Interviewer: The target is small ribosomal subunit protein bS16, from Chlamydiota.

Target sequence: MAVKIRLRQQGRTNRQTYRLVACDTHVKRDGKYLDNLGWYDPFMAENNAKLNEEKTLHWLNLGAEMTHEAKQLIARVAPGIIKQWNDKREARKVKLAAKRRANRKKSAEPAKETGSKKSAK

Starting minibinder: MSAYLRRIYLEMERAMREMAARLPGERRRRVREFIREAERIAAAGSPSVIPDLLRILHGVMQVVADDRDDVRRLQRIQRKLLRAALREFIRN

Designer: All the structures and binding outcomes here are computed, not measured.

Interviewer: The first step mutates the binder with M61N and A85Y. Met61 rests on target Asn14, and Ala85 touches target Pro42 and makes a backbone hydrogen bond with Tyr40. Does predicted binding rise?

Designer: No, it falls sharply, leaving no reliable pose. Tyrosine may overcrowd alanine's space, though either mutation could be responsible. The starting sequence remains the working design.

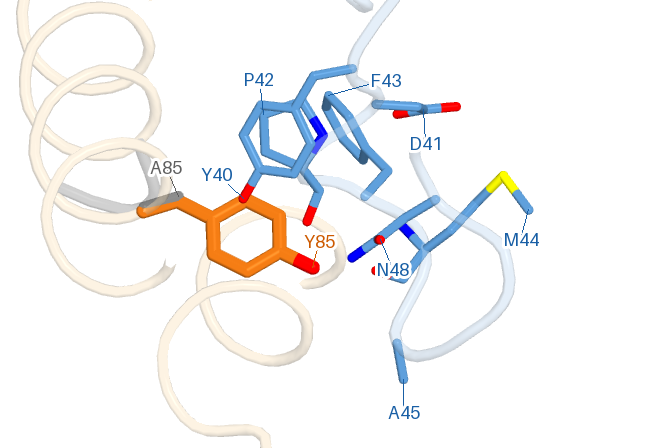
A85Y overlaid on the earlier pose near target Tyr40 and Pro42, with the old side chain gray, the new orange and target residues blue. Here and below, any dashes link polar atoms that lie close in one sampled model; a bond that most other predictions lack is treated as absent in the text.

Interviewer: N92Q changes the binder's terminal residue, which has no steady target contact. Is that bad news?

Designer: No, good news: predicted binding rises, so Gln92 joins the working design. It only grazes target Arg76, but binder Arg55 and Gln78 gain hydrogen bonds to the target backbone. That faint local contact hardly explains the gain.

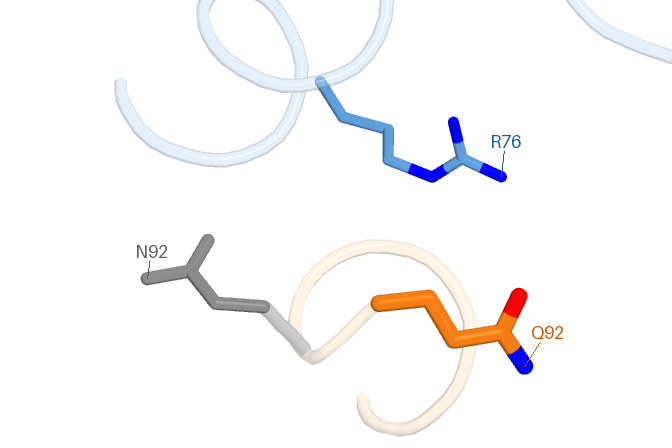
N92Q beside target Arg76.

Interviewer: Take H58Y with Q78Y. His58 hydrogen-bonds to target Asn14, and Gln78 to the backbone of target Thr13 and Gln16. Would they be worth keeping?

Designer: No, modelled binding declines. Both tyrosines touch that loop, but of those bonds only the one to Thr13 survives. Lost polar contacts may be the cost, with neither mutation tested alone.

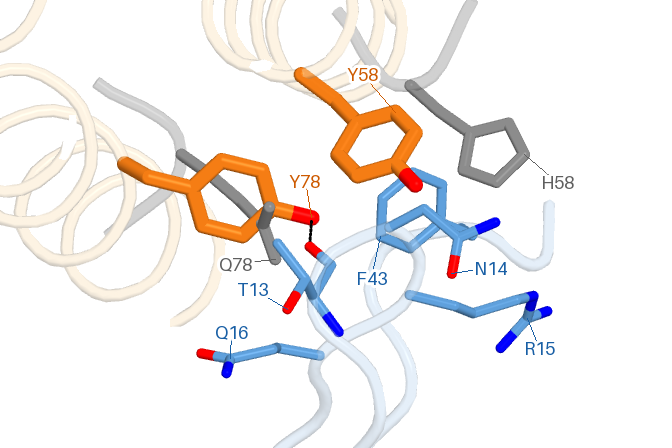
H58Y and Q78Y near target Thr13, Asn14 and Gln16.

Interviewer: Phe89, in the binder's fourth helix, nestles among target Tyr40, Ala49, Leu73, Arg76 and Val77. Does F89L raise binding?

Designer: No, predicted binding plunges, and no dependable pose emerges. Leucine is hydrophobic too, but probably cannot fill the pocket as a broad, flat ring does.

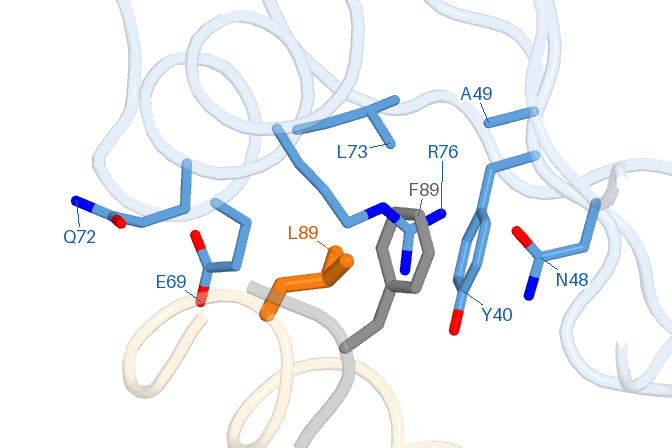
F89L near target Tyr40, Ala49, Leu73 and Arg76.

Interviewer: Leu54, in the binder's third helix, lies against target Pro42 and Phe43. Frankly, does L54V hurt?

Designer: Yes, binding is expected to suffer. Valine keeps Phe43 but loses Pro42, and several other contacts go too. It seems too short to span both rings.

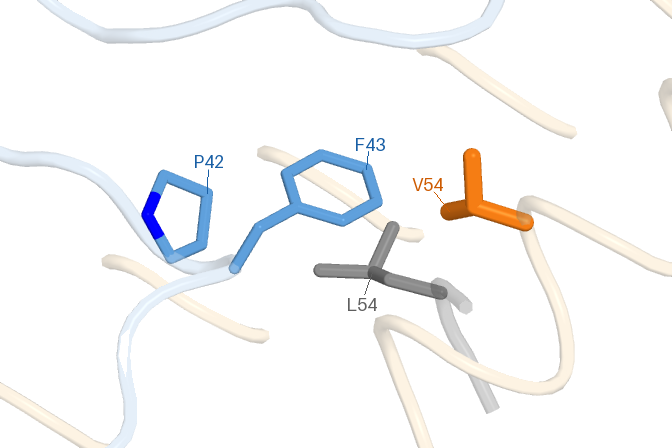
L54V beside target Pro42 and Phe43.

Interviewer: Would A85E, at the binder alanine against target Tyr40 and Pro42, be worth adopting?

Designer: No, computed binding declines steeply, with no convincing pose. Glutamate probably forces both bulk and charge into a snug, largely nonpolar spot.

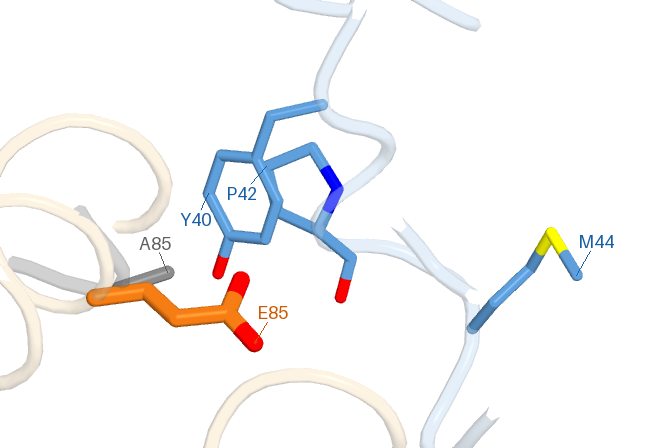
A85E overlaid on the earlier pose near target Tyr40 and Pro42.

Interviewer: Binder Leu86 sits against target Leu7, Tyr18 and Tyr40. Does binding go up with L86M?

Designer: No, it falls heavily in the prediction, and the pose becomes uncertain. Methionine is similarly oily, so this strand surface may need leucine's particular shape.

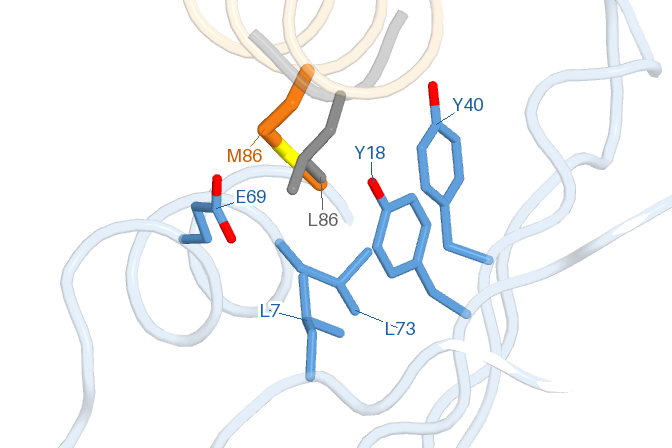
L86M near target Leu7, Tyr18 and Tyr40.

Interviewer: Is F89E a problem? It replaces the binder's ring between target Tyr40, Leu73 and Arg76.

Designer: Yes, predicted binding suffers badly, without a credible pose. Glutamate might seem a partner for Arg76, but the pocket is mostly hydrophobic. Like the leucine result, this suggests the ring matters.

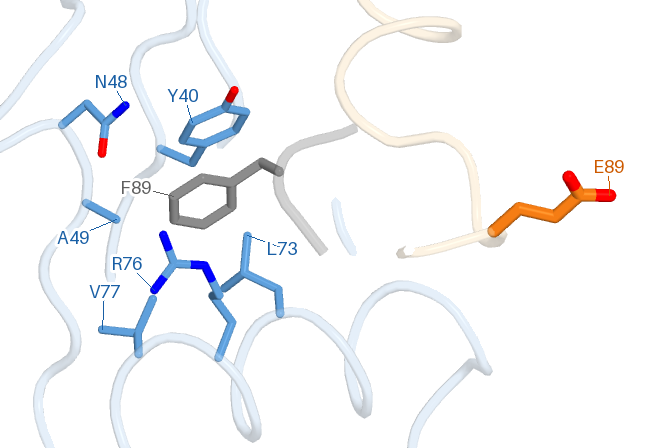
F89E overlaid on the earlier pose near target Tyr40, Leu73 and Arg76.

Interviewer: Would you keep A85P, where the binder's alanine makes its backbone hydrogen bond with target Tyr40?

Designer: No, modelled binding collapses and no pose is trustworthy. Proline lacks the amide hydrogen a helix needs, so it may distort this stretch of the interface.

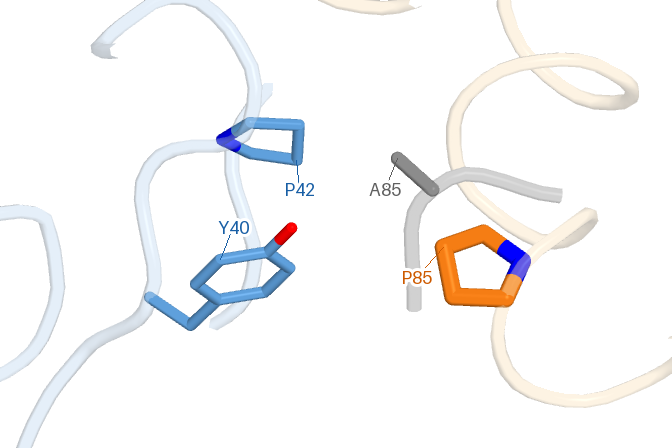
A85P overlaid on the earlier pose near target Tyr40 and Pro42.

Interviewer: Binder Ile90 leans on target Gln72. Does I90T strengthen binding?

Designer: No, the prediction is far weaker, with no settled pose. Threonine is smaller and more polar, and likely covers the target's helix poorly.

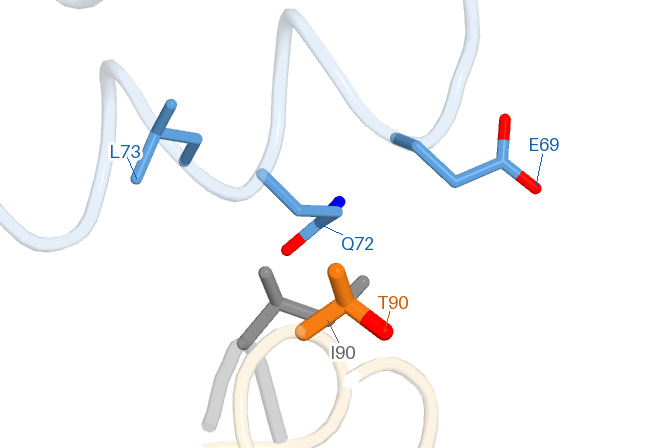
I90T near target Glu69, Gln72 and Leu73.

Interviewer: Now L54I with R55Y. Leu54 touches target Pro42 and Phe43, and Arg55 hydrogen-bonds to the Phe43 backbone. Bad news?

Designer: Yes, predicted binding suffers greatly. Both new residues touch Phe43, but the Pro42 contact and that bond vanish, as do binder Gln78's hydrogen bonds. Isoleucine, like valine, branches near the backbone and may fit poorly, though tyrosine could share the blame.

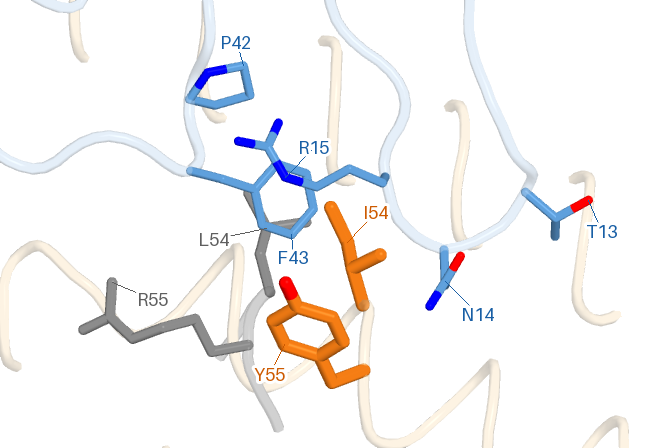
L54I and R55Y beside target Pro42 and Phe43.

Interviewer: Binder Met61 rests on target Asn14. If M61R were adopted, would it earn its place?

Designer: No, expected binding declines. Arginine touches target Thr13 instead, and binder Leu54 loses target Pro42. A long, charged side chain may unsettle the fit along this loop.

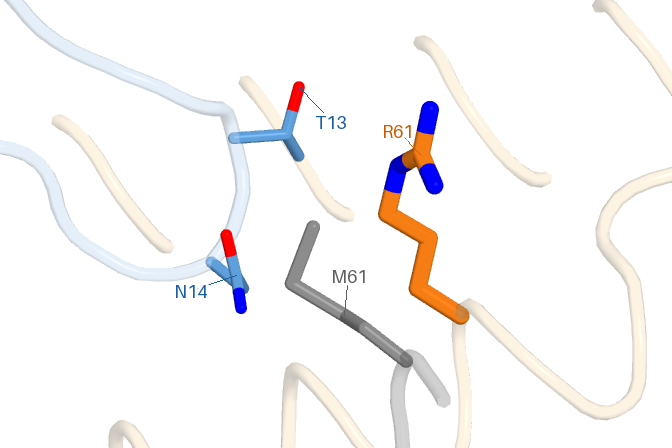
M61R near target Thr13 and Asn14.

Interviewer: Binder Gln62 only brushes target Asn14. Does binding rise after Q62E?

Designer: Yes, it is predicted to rise, and Glu62 enters the working design. The contact stays marginal and binder Arg55 loses its hydrogen bond, so contacts don't explain it. Negative charge might suit this arginine-rich loop.

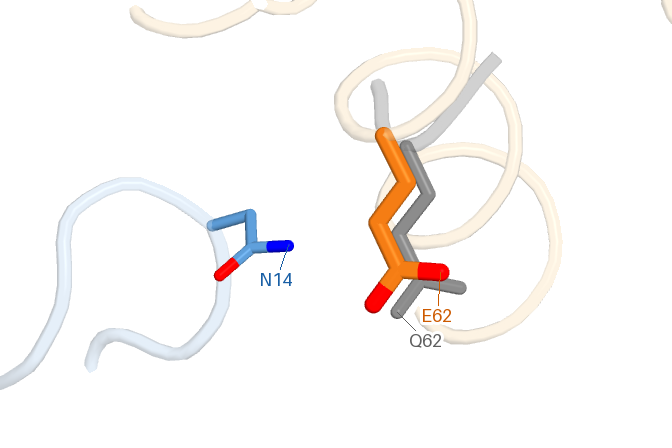
Q62E near target Asn14.

Interviewer: Consider P51S with L86I. Pro51 touches target Phe43 and Ala45, while Leu86 meets target Leu7, Tyr18, Tyr40 and Glu69. Is the pair harmful?

Designer: Yes, computed binding drops drastically, leaving the pose in doubt. That would fit a need for leucine's shape, but losing proline's packing could also be responsible.

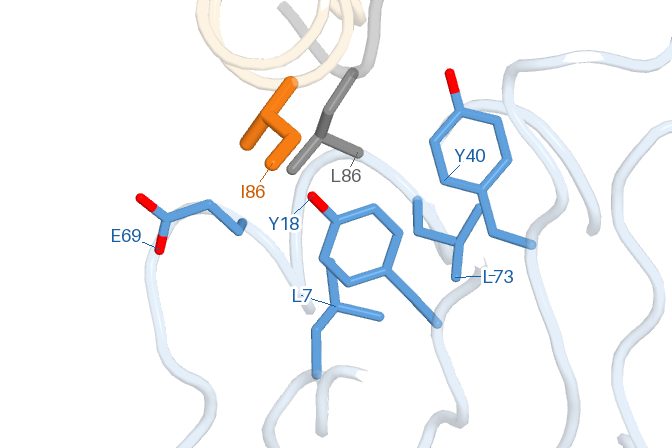
L86I near target Leu7, Tyr18 and Tyr40.

Interviewer: What about H58Y with M61L? Both old residues touch target Asn14, and His58 hydrogen-bonds to it. Worth keeping?

Designer: Yes, predicted binding improves, and both join the working design. Tyr58 and Leu61 lie against Asn14, while binder Gln75 and Gln78 shift to hydrogen-bond with it. Together they may enclose it better, though neither mutation can be credited alone. Evidently histidine's bonds are replaceable.

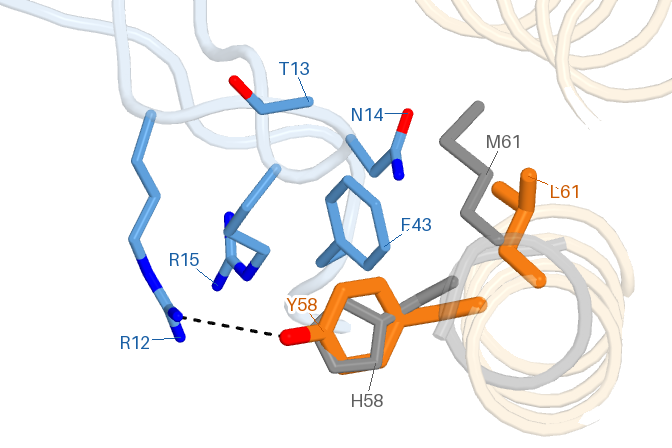
H58Y and M61L around target Asn14.

Interviewer: Then A85S with I90L. Ala85 meets target Tyr40 and Pro42, and Ile90 meets target Gln72 and Leu73. Does binding increase?

Designer: No, it stays about flat in the prediction, so neither is kept. Serine adds a hydrogen bond to Tyr40, and leucine also reaches target Glu69. Presumably serine is small enough, and leucine hydrophobic enough, to be tolerated.

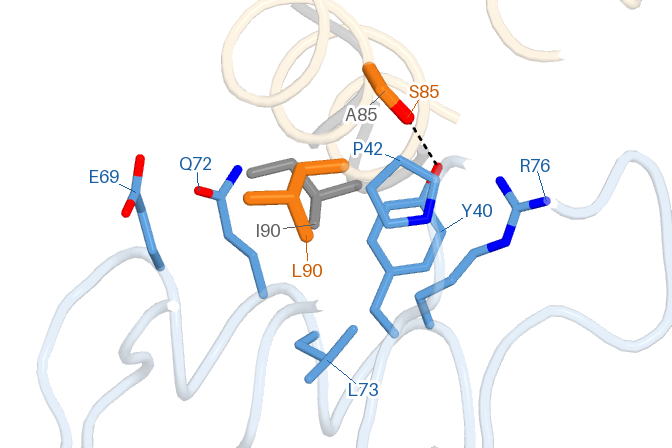
A85S and I90L near target Tyr40, Pro42, Gln72 and Leu73.

Interviewer: Which design is best overall?

Designer: The one carrying H58Y, M61L, Q62E and N92Q. It is predicted to bind far better than the start, with a confidently modelled interface.

Final sequence: MSAYLRRIYLEMERAMREMAARLPGERRRRVREFIREAERIAAAGSPSVIPDLLRILYGVLEVVADDRDDVRRLQRIQRKLLRAALREFIRQ

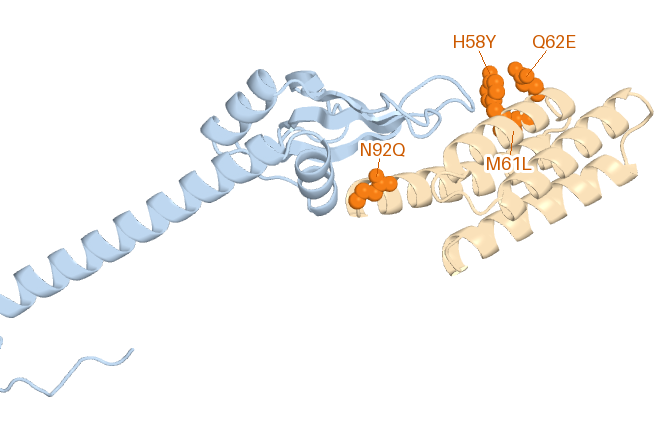
The final complex, with the target pale blue, the binder pale orange and mutated side chains as orange spheres.

Interviewer: What does this target want from a binder?

Designer: The predictions favor a closely fitted fourth helix: aromatic Phe89 in the pocket by target Tyr40 and Leu73, Leu86 against target Leu7 and Tyr18, a small residue at 85, and a sizeable hydrophobic one at 90. On the third helix, they favor Leu54 spanning target Pro42 and Phe43, with Tyr58 and Leu61 against target Asn14, which binder Gln75 and Gln78 hydrogen-bond. Glu62 and Gln92 help at the edges, the latter ending up hydrogen-bonded to target Arg76.

They argue against bulk, charge or proline at 85, losing the ring at 89, threonine at 90 and arginine at 61. Even mild hydrophobic swaps at 54 and 86 are predicted to weaken binding.